# Designing a minibinder for a bacterial polyketide cyclase

This site on a bacterial polyketide cyclase poses a mixed chemical problem: aromatic and other nonpolar side chains lie among lysines, glutamines and glutamates. A binder has to cover the greasy surface without leaving buried polar groups short of partners.

Target sequence: MNHMEKDVIKQLYTDCLTVNTHADPAAIMGNLLADDFQSIGSVETKGKAALIGQVQFFWKLIPDLKWDVQEMIQEGDKVVVRSIASGSPKGDFMGTPTDGSKSFKIMTIDIHTVVGGKIKQAYHLEDWAVGMQQLRG

Starting minibinder, 67 residues: GLITFEELAKLAKENGEAVEDYFYKVYKDDEELMFEIASDIIDKLGDNKDAMRFLGRFFIKYIPFSL

Modelled complex:
């Protein structure tokens, strides 16, 4: 199945990173992520359980959260995704009080490694400097 | 069963600690259990302001924001 890597990654964005009425992100991510999965940012790394918990929390905090895939490029076991992430958080968001009246819309770039049909690793870059300016007004 | 938010808040107060600090201190060495508890609180108390404030502070302080 030569489309397996892109399909796995696409499901992450459509069913877990975008809030919807029918998917259970914990169950889906439990299946999509390798047990030793690492999400790697500039200064932090988090594992499978941490990411699942954070996504579940974000679904409550940001009921309109959307990660809209713009392009997906595959080379070998690497899948690169450029997305537009948007949402209108209601609550304490990264230390900023929000009430749903302001929104972020930012570009993100992620580099995933898919091994054996599971996501083993993701490097991510998310433009939260811009996102926080948008939320603060 | 899993510890509840109300039980966590009571224990944190008895220990003179913020709920997120007590929660992380007690559960950090069993990450799977820690996030099972967090998930259970999200499921049961997702519209409770105090619980969501605890979770927000926990994720900000101990699980940095990024997806």
């Amino acid at each position: 199945m030569n489309h397996m890597e892109k399909d796995v990654i696409k499901q992450l964005y459509t069913d877990c990173l975008t809030v919807n009425t029918h998917a259970d992100p914990a169950a889906i991510m439990g299946n999509l992520l390798a047990d030793d999965f690492q999400s790697i940012g500039s200064v932090e790394t988090k594992g499978k359980a941490a990411l699942i918990g954070q996504v579940q929390f974000f679904w409550k905090l940001i009921p309109d959260l959307k990660w809209d895939v713009q392009e997906m490029i595959q080379e070998g076991d690497k899948v690169v995704v450029r997305s537009i992430a948007s949402g209108s958080p209601k609550g304490d968001f990264m230390g900023t009080p929000t009430d749903g009246s302001k929104s972020f819309k930012i570009m993100t770039i992620d580099i995933h490694t898919v091994v054996g049909g599971k996501i083993k690793q993701a490097y991510h870059l998310e433009d939260w400097a811009v996102g926080m300016q948008q939320l603060r007004g | 069963g899993l510890i509840t938010f109300e039980e966590l808040a009571k224990l944190a107060k008895e220990n003179g600690e913020a709920v997120e600090d007590y929660f992380y201190k007690v559960y950090k060495d069993d990450e799977e259990l820690m996030f099972e508890i967090a998930s259970d609180i999200i499921d049961k108390l997702g519209d409770n302001k105090d619980a969501m404030r605890f979770l927000g502070r926990f994720f900000i302080k101990y699980i940095p924001f990024s997806l």

The binder meets the site with its third and fourth helices and its C-terminal tail. Every structure and effect reported here rests on computation, not measurement. Each design is built from, and compared with, the best one so far, called the baseline.

1. Is binding gained or reduced with G46E+F59Y+S66A? Loop residue Gly46 has no steady contact, Phe59 on helix 4 covers target Gly53, Gln54 and Phe57, and Ser66 in the tail hydrogen-bonds to target Lys46 and His124. Predicted binding is reduced. Alanine lacks serine's hydroxyl, but the binder cannot be placed reliably, so the cause stays open.

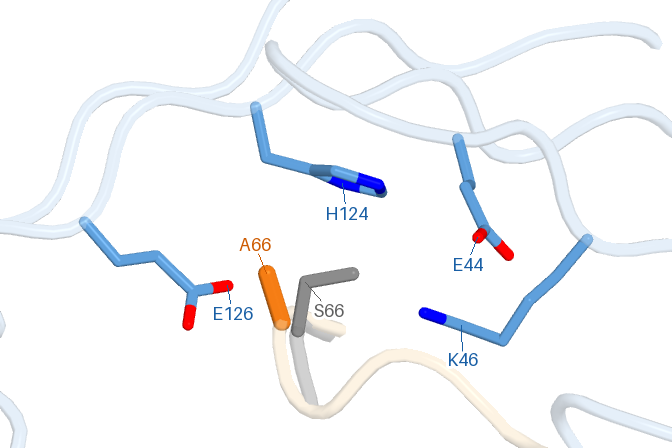
S66A is shown near target Glu44, Lys46, His124 and Glu126, with the old side chain gray, the new one orange and target residues blue. In every panel, a dashed line is a polar contact in that particular model; only those that persist from model to model count as bonds in the text.

2. If F59I+L67K is made, does binding suffer? Phe59 lies against the target helix, and the terminal Leu67 nestles among target Leu51, Phe58 and Trp67. Yes, predicted binding suffers badly, and no dependable pose emerges. A charge in that nonpolar pocket may be costly, as may losing the ring at 59.

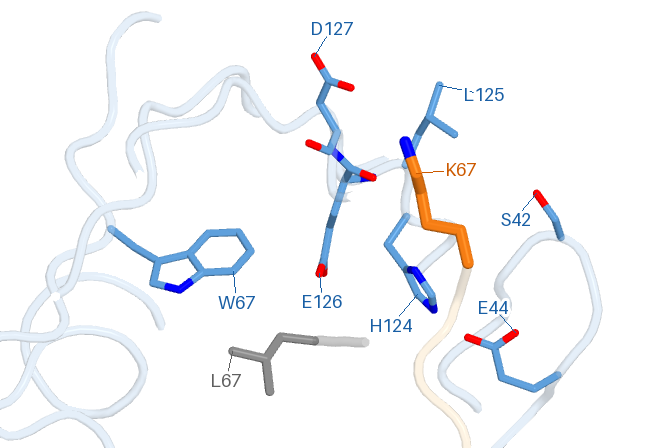
L67K is laid onto the earlier design's pose, near target Trp67, His124 and Glu126.

3. Is I42S likely to strengthen binding? Ile42 on helix 3 rests against target Gln56, Phe57 and Lys60. No, it is expected to weaken binding. The pose becomes uncertain, and serine is probably too small and polar to replace isoleucine's packing.

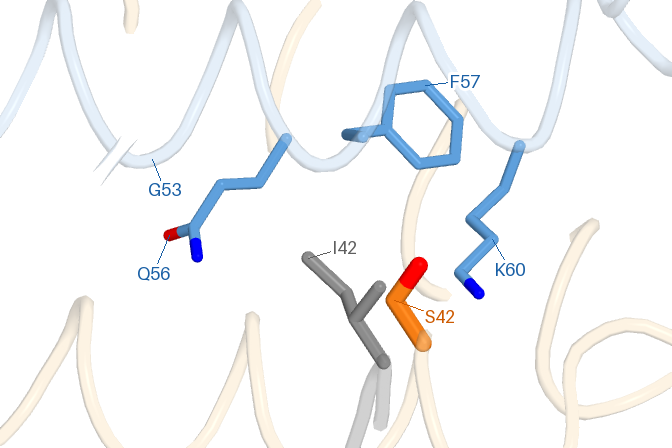
I42S is shown with target Gln56, Phe57 and Lys60.

4. Is there any benefit from E31W+L67R? Glu31 on helix 3 grazes target Ala49, while Leu67 fills its pocket. None: the pair is a large predicted liability, with no reliable pose. A positive charge at 67 is again a suspect, though tryptophan may contribute.

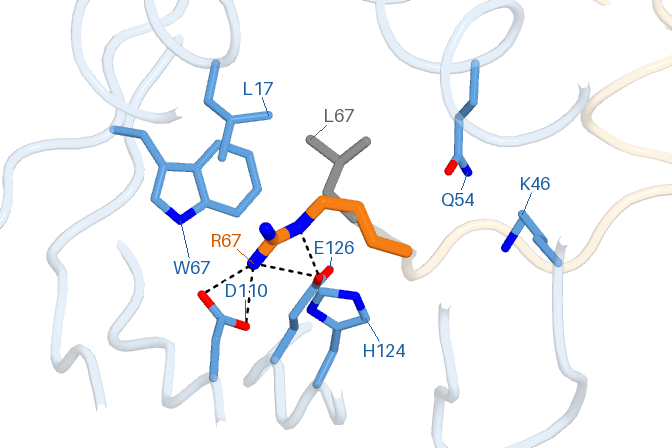
L67R is shown with target Leu17, Trp67, Asp110 and Glu126.

5. Is I60F+I63Y a favorable change? On helix 4, Ile60 touches target Met94 and Ile63 touches target Ala50. Yes, the prediction is favorable, and this becomes the baseline. Both contacts persist, Phe60 also reaches target Gly95, and the Tyr63 backbone bonds to target Gln54. The larger rings may cover more surface, but neither can be credited alone.

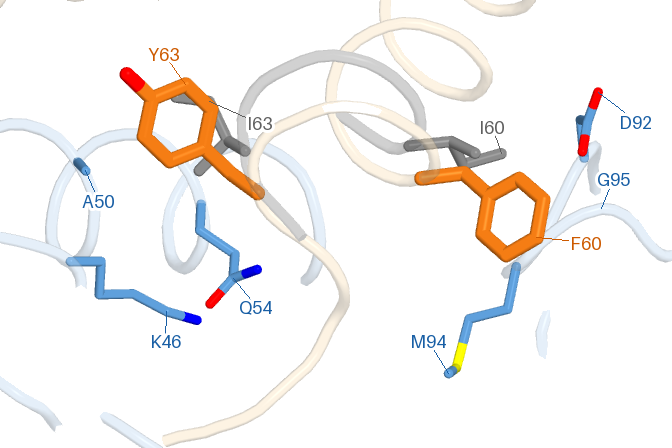
I60F+I63Y is shown with target Ala50, Gln54, Met94 and Gly95.

6. How does P64G compare with the baseline? Pro64 begins the tail, touching target Glu44 and making backbone hydrogen bonds to target Lys46 and Gln54. The design is predicted to outperform the baseline by far and replaces it. Gly64 keeps only the Gln54 bond, but Phe60 gains target Phe57 and Phe58, and binder Met52 gains target Leu61. Glycine's flexibility plausibly lets helix 4 settle more snugly.

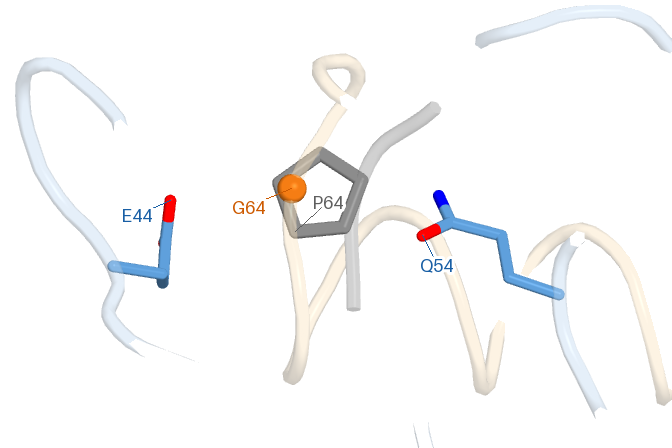
P64G is shown with target Glu44 and Gln54.

7. Does I42Q+F59Y raise or lower binding? Ile42 and Phe59 both lean on target Phe57 and its neighbors. It lowers predicted binding. Gln42 and Tyr59 hydrogen-bond to the target backbone at Gln56 and Gly53, respectively, but the packing at 42 disappears, as does binder Ser39's bond to target Gln56. The new polar contacts apparently do not repay those losses.

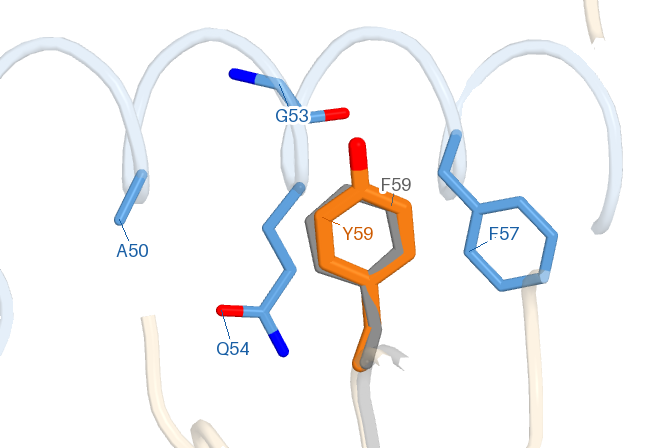
F59Y is shown with target Gly53, Gln54 and Phe57.

8. Would R57K+Y63F+F65Q hurt binding? Arg57 on helix 4 forms a salt bridge with target Asp92, Tyr63 meets target Lys46 and Ala50, and Phe65 in the tail touches target Met94 and Trp128. No, predicted binding holds steady, and the baseline stays. The salt bridge goes, Phe63 keeps Ala50, and Gln65 keeps only Met94, suggesting that neither the bridge nor a ring at 65 is essential.

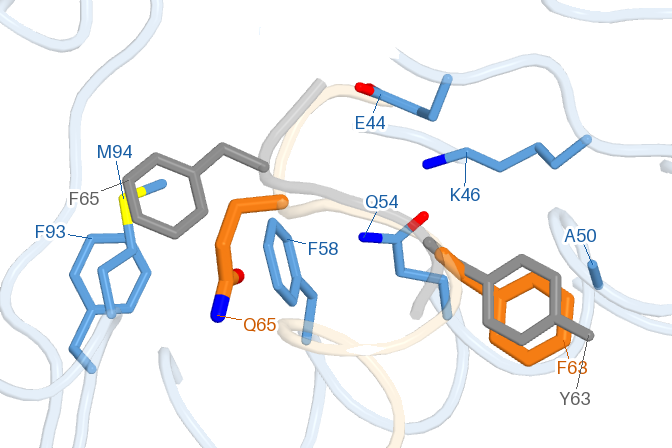
Y63F+F65Q is shown with target Lys46, Ala50, Phe93 and Met94.

9. Is F65M+L67P likely to tighten binding? Phe65 sits on target Met94 and Trp128, and Leu67 occupies its pocket. No, the prediction is neutral, so neither mutation is kept. Met65 retains both partners, Pro67 touches target Gln54, Val55 and Phe58, and Ser66 gains hydrogen bonds to target Glu126 and Trp128. These may offset proline's shorter reach.

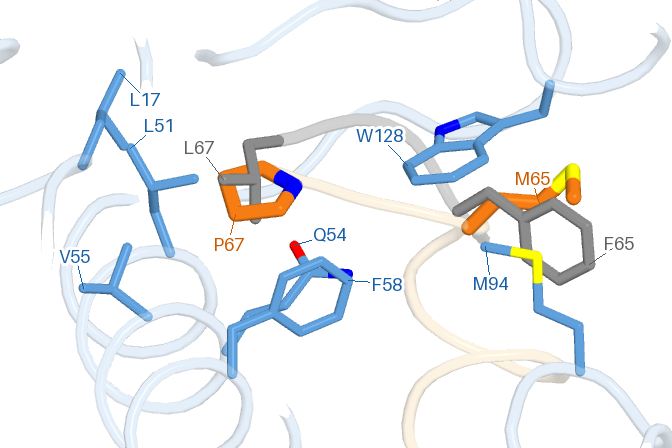
F65M+L67P is shown with target Val55, Phe58, Met94 and Trp128.

10. Does F35A+Y63I bring any benefit? Phe35 on helix 3 covers target Ala49 and Ala50, and Tyr63 adjoins target Lys46 and Ala50. No, it carries a heavy predicted cost. Ile63 keeps those partners, while Ala35 loses Ala50. The small target alanines may need large side chains to cover them, though the two mutations are not separated.

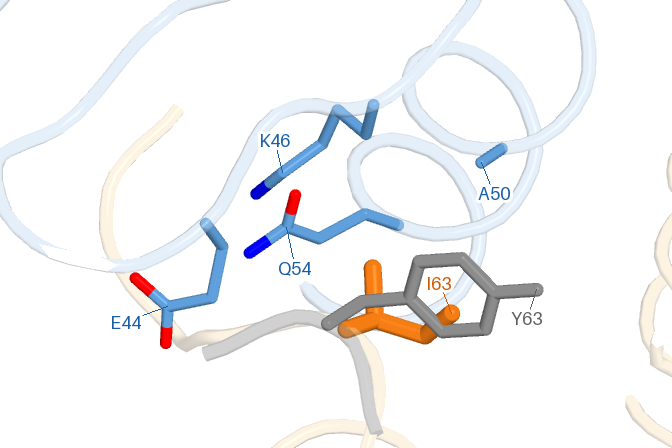
Y63I is shown with target Lys46 and Ala50.

11. Does A38L+G56S+F65P favor binding? Ala38 on helix 3 has no steady contact, Gly56 on helix 4 brushes target Phe57, and Phe65 touches target Met94 and Trp128. Yes, predicted binding improves, and all three join the baseline. Leu38 stays off the interface, Ser56 hydrogen-bonds to the backbone of target Asp92, and Pro65 keeps both partners while adding a backbone bond to Trp128. Either new bond, or a stiffer tail, could be responsible.

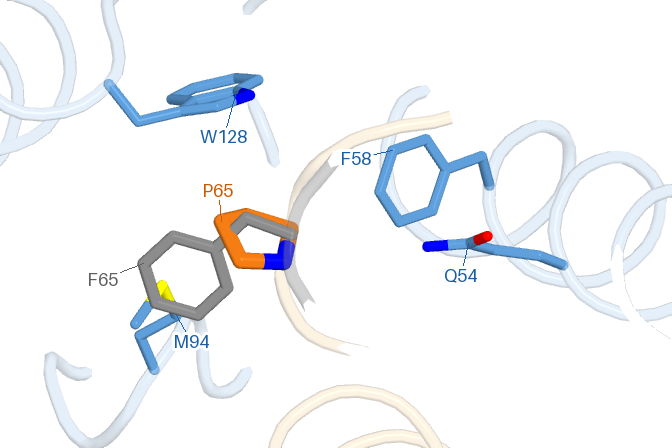
F65P is shown with target Met94 and Trp128.

12. How does I42R+F59Q+P65Y fare against the baseline? Ile42 and Phe59 flank target Phe57, and Pro65 bonds to target Trp128. It is predicted to fall far short. Arg42 loses Phe57, Gln59 loses target Gly53, and Tyr65 adds target Phe93 and Met132 but drops the backbone bond. Polar residues at 42 and 59 probably suit this surface poorly.

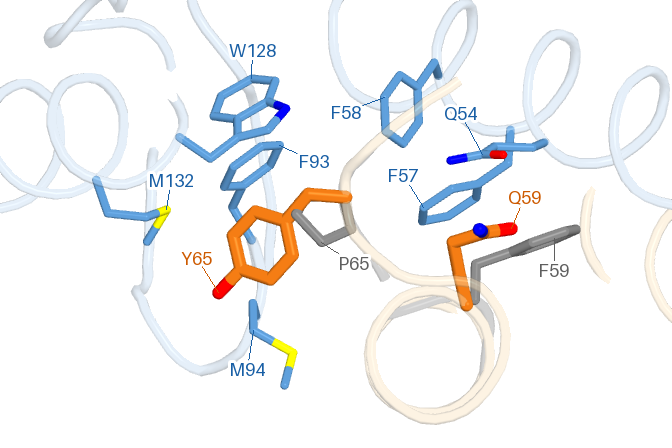
F59Q+P65Y is shown with target Phe57, Phe93, Trp128 and Met132.

13. Is binding gained or lost with F35W+P65K? Phe35 covers target Ala49 and Ala50, and Pro65 meets target Met94 and Trp128. Predicted binding drops. The new side chains keep those partners, but the tail's backbone bonds from 65 to Trp128 and from Ser66 to target Gln54 vanish. Proline may help hold the tail in shape.

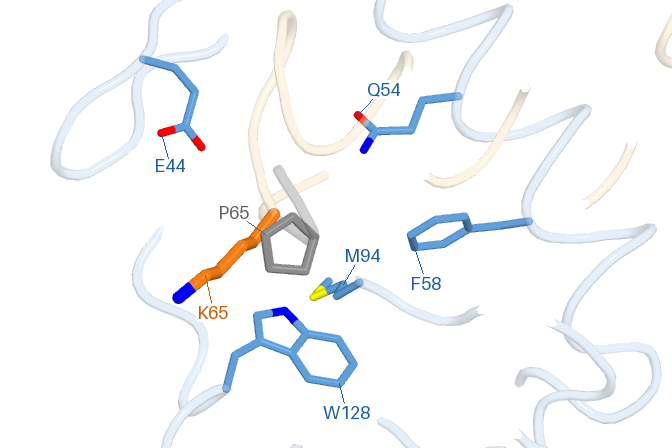
P65K is shown with target Gln54, Met94 and Trp128.

14. If D43E is made, is binding harmed? Asp43 on helix 3 has no lasting target contact. No, binding is expected to hold steady, and the baseline stands. Glu43 finds no partner either, which likely explains the indifference.

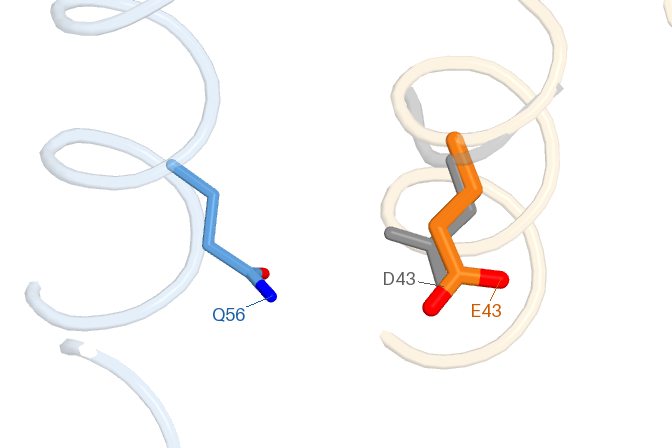
D43E is shown with target Gln56.

15. Should F60I+Y63I+P65F strengthen binding? Phe60 sits among target Phe58, Leu61, Phe93 and Met94, Tyr63 meets target Lys46 and Ala50, and Pro65 bonds to target Trp128. No, predicted binding weakens. Ile60 reaches only Met94, Ile63 keeps its partners, and Phe65 trades Trp128 for target Gln54, Phe58 and Phe93. Reduced packing at 60 is one plausible cause.

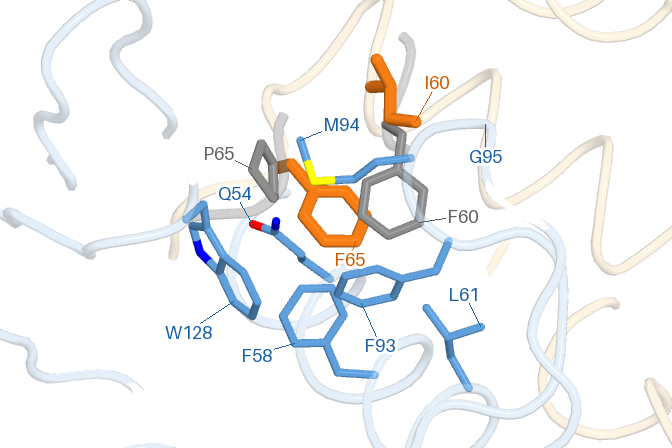
F60I+P65F is shown with target Phe58, Leu61, Phe93 and Met94.

16. Is anything gained from R57K? Arg57 now only skims target Asp92. The prediction shows neither benefit nor harm, so arginine stays. Lys57 makes no steady contact, and there was seemingly little to lose.

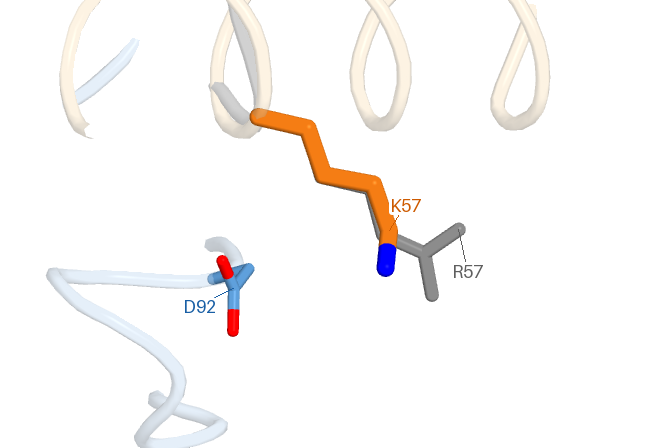
R57K is shown with target Asp92.

17. Is P65F+L67I favorable for binding? Pro65 engages target Met94 and Trp128, and Leu67 lies among target Leu51, Gln54, Val55, Phe58 and Trp67. No, it is predicted to be unfavorable. Ile67 still fills the pocket, while Phe65 keeps its packing but lacks the backbone bond to Trp128. Losing proline may matter, though isoleucine's different branching could too.

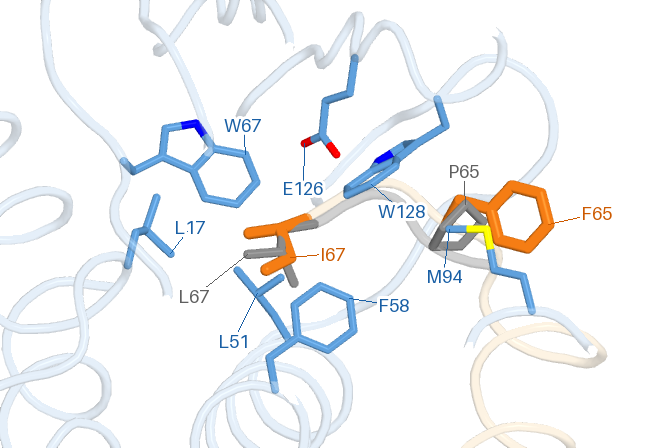
P65F+L67I is shown with target Leu51, Trp67, Met94 and Trp128.

18. Where does S39E+I42F+F59L stand against the baseline? Binder Ser39 on helix 3 hydrogen-bonds to target Gln56, and Ile42 and Phe59 grip the same target helix. It is predicted to underperform by a wide margin. Glu39 scarcely reaches Gln56, Phe42 keeps only target Lys60, and Leu59 only target Phe57. Shape seems to matter here as well as greasiness.

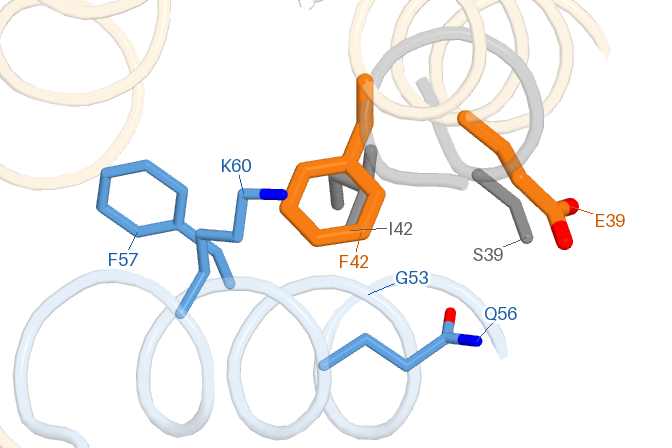
S39E+I42F is shown with target Gln56, Phe57 and Lys60.

19. Does binding rise or fall with R57A+F60Y+G64N? Arg57 grazes target Asp92, Phe60 sits in its nonpolar cluster, and the Gly64 backbone bonds to target Gln54. Predicted binding falls sharply. Ala57 has no steady contact, Tyr60 touches only target Met94 and Gly95, and Asn64 shifts to target Glu44 and Lys46. The added hydroxyl or the loss of glycine may pull the ring at 60 out of its cluster.

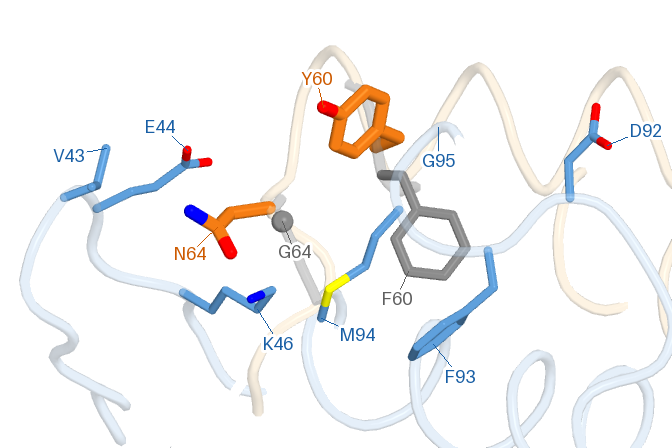
F60Y+G64N is shown with target Glu44, Lys46, Met94 and Gly95.

The best design overall is design 11, which carries A38L+G56S+I60F+I63Y+P64G+F65P. It is predicted to bind far better than the start, with a confidently modelled interface.

Final sequence: GLITFEELAKLAKENGEAVEDYFYKVYKDDEELMFEILSDIIDKLGDNKDAMRFLSRFFFKYYGPSL

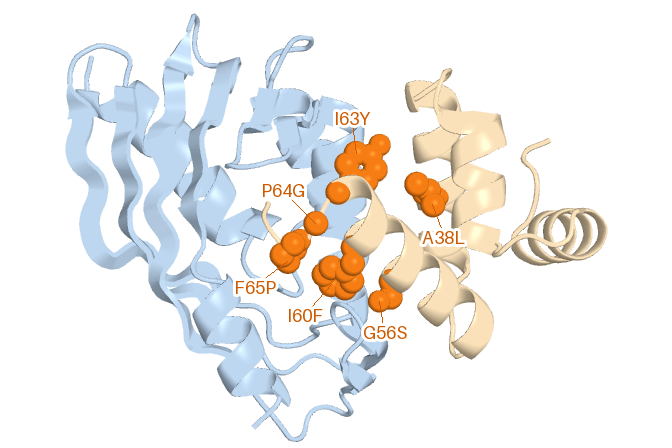
The final complex is shown with the target pale blue, the binder pale orange and side chains that differ from the start as orange spheres.

What does this target want? The predictions favor well-fitted nonpolar side chains against its helix from Ala49 to Leu61, supplied by binder Phe35, Ile42, Met52, Leu55 and Phe59. They also favor Phe60 reaching toward target Phe93 and Met94, and an aromatic residue at 63 over target Ala50. Binder Ser39 and Ser56 add hydrogen bonds alongside this packing.

In the binder's tail, the predictions favor glycine at 64, proline at 65, serine at 66 and leucine at 67, which together offer backbone hydrogen bonds and fill the pocket beside target Trp67. Binder positions 43 and 57 tolerate conservative swaps.

They disfavor polar residues at 42, replacing the phenylalanine at 35, 59 or 60, and a positive charge at 67. Among these preferences, only Ile42 and Gly64 are supported by single mutations; the others are inferred from mutations made together.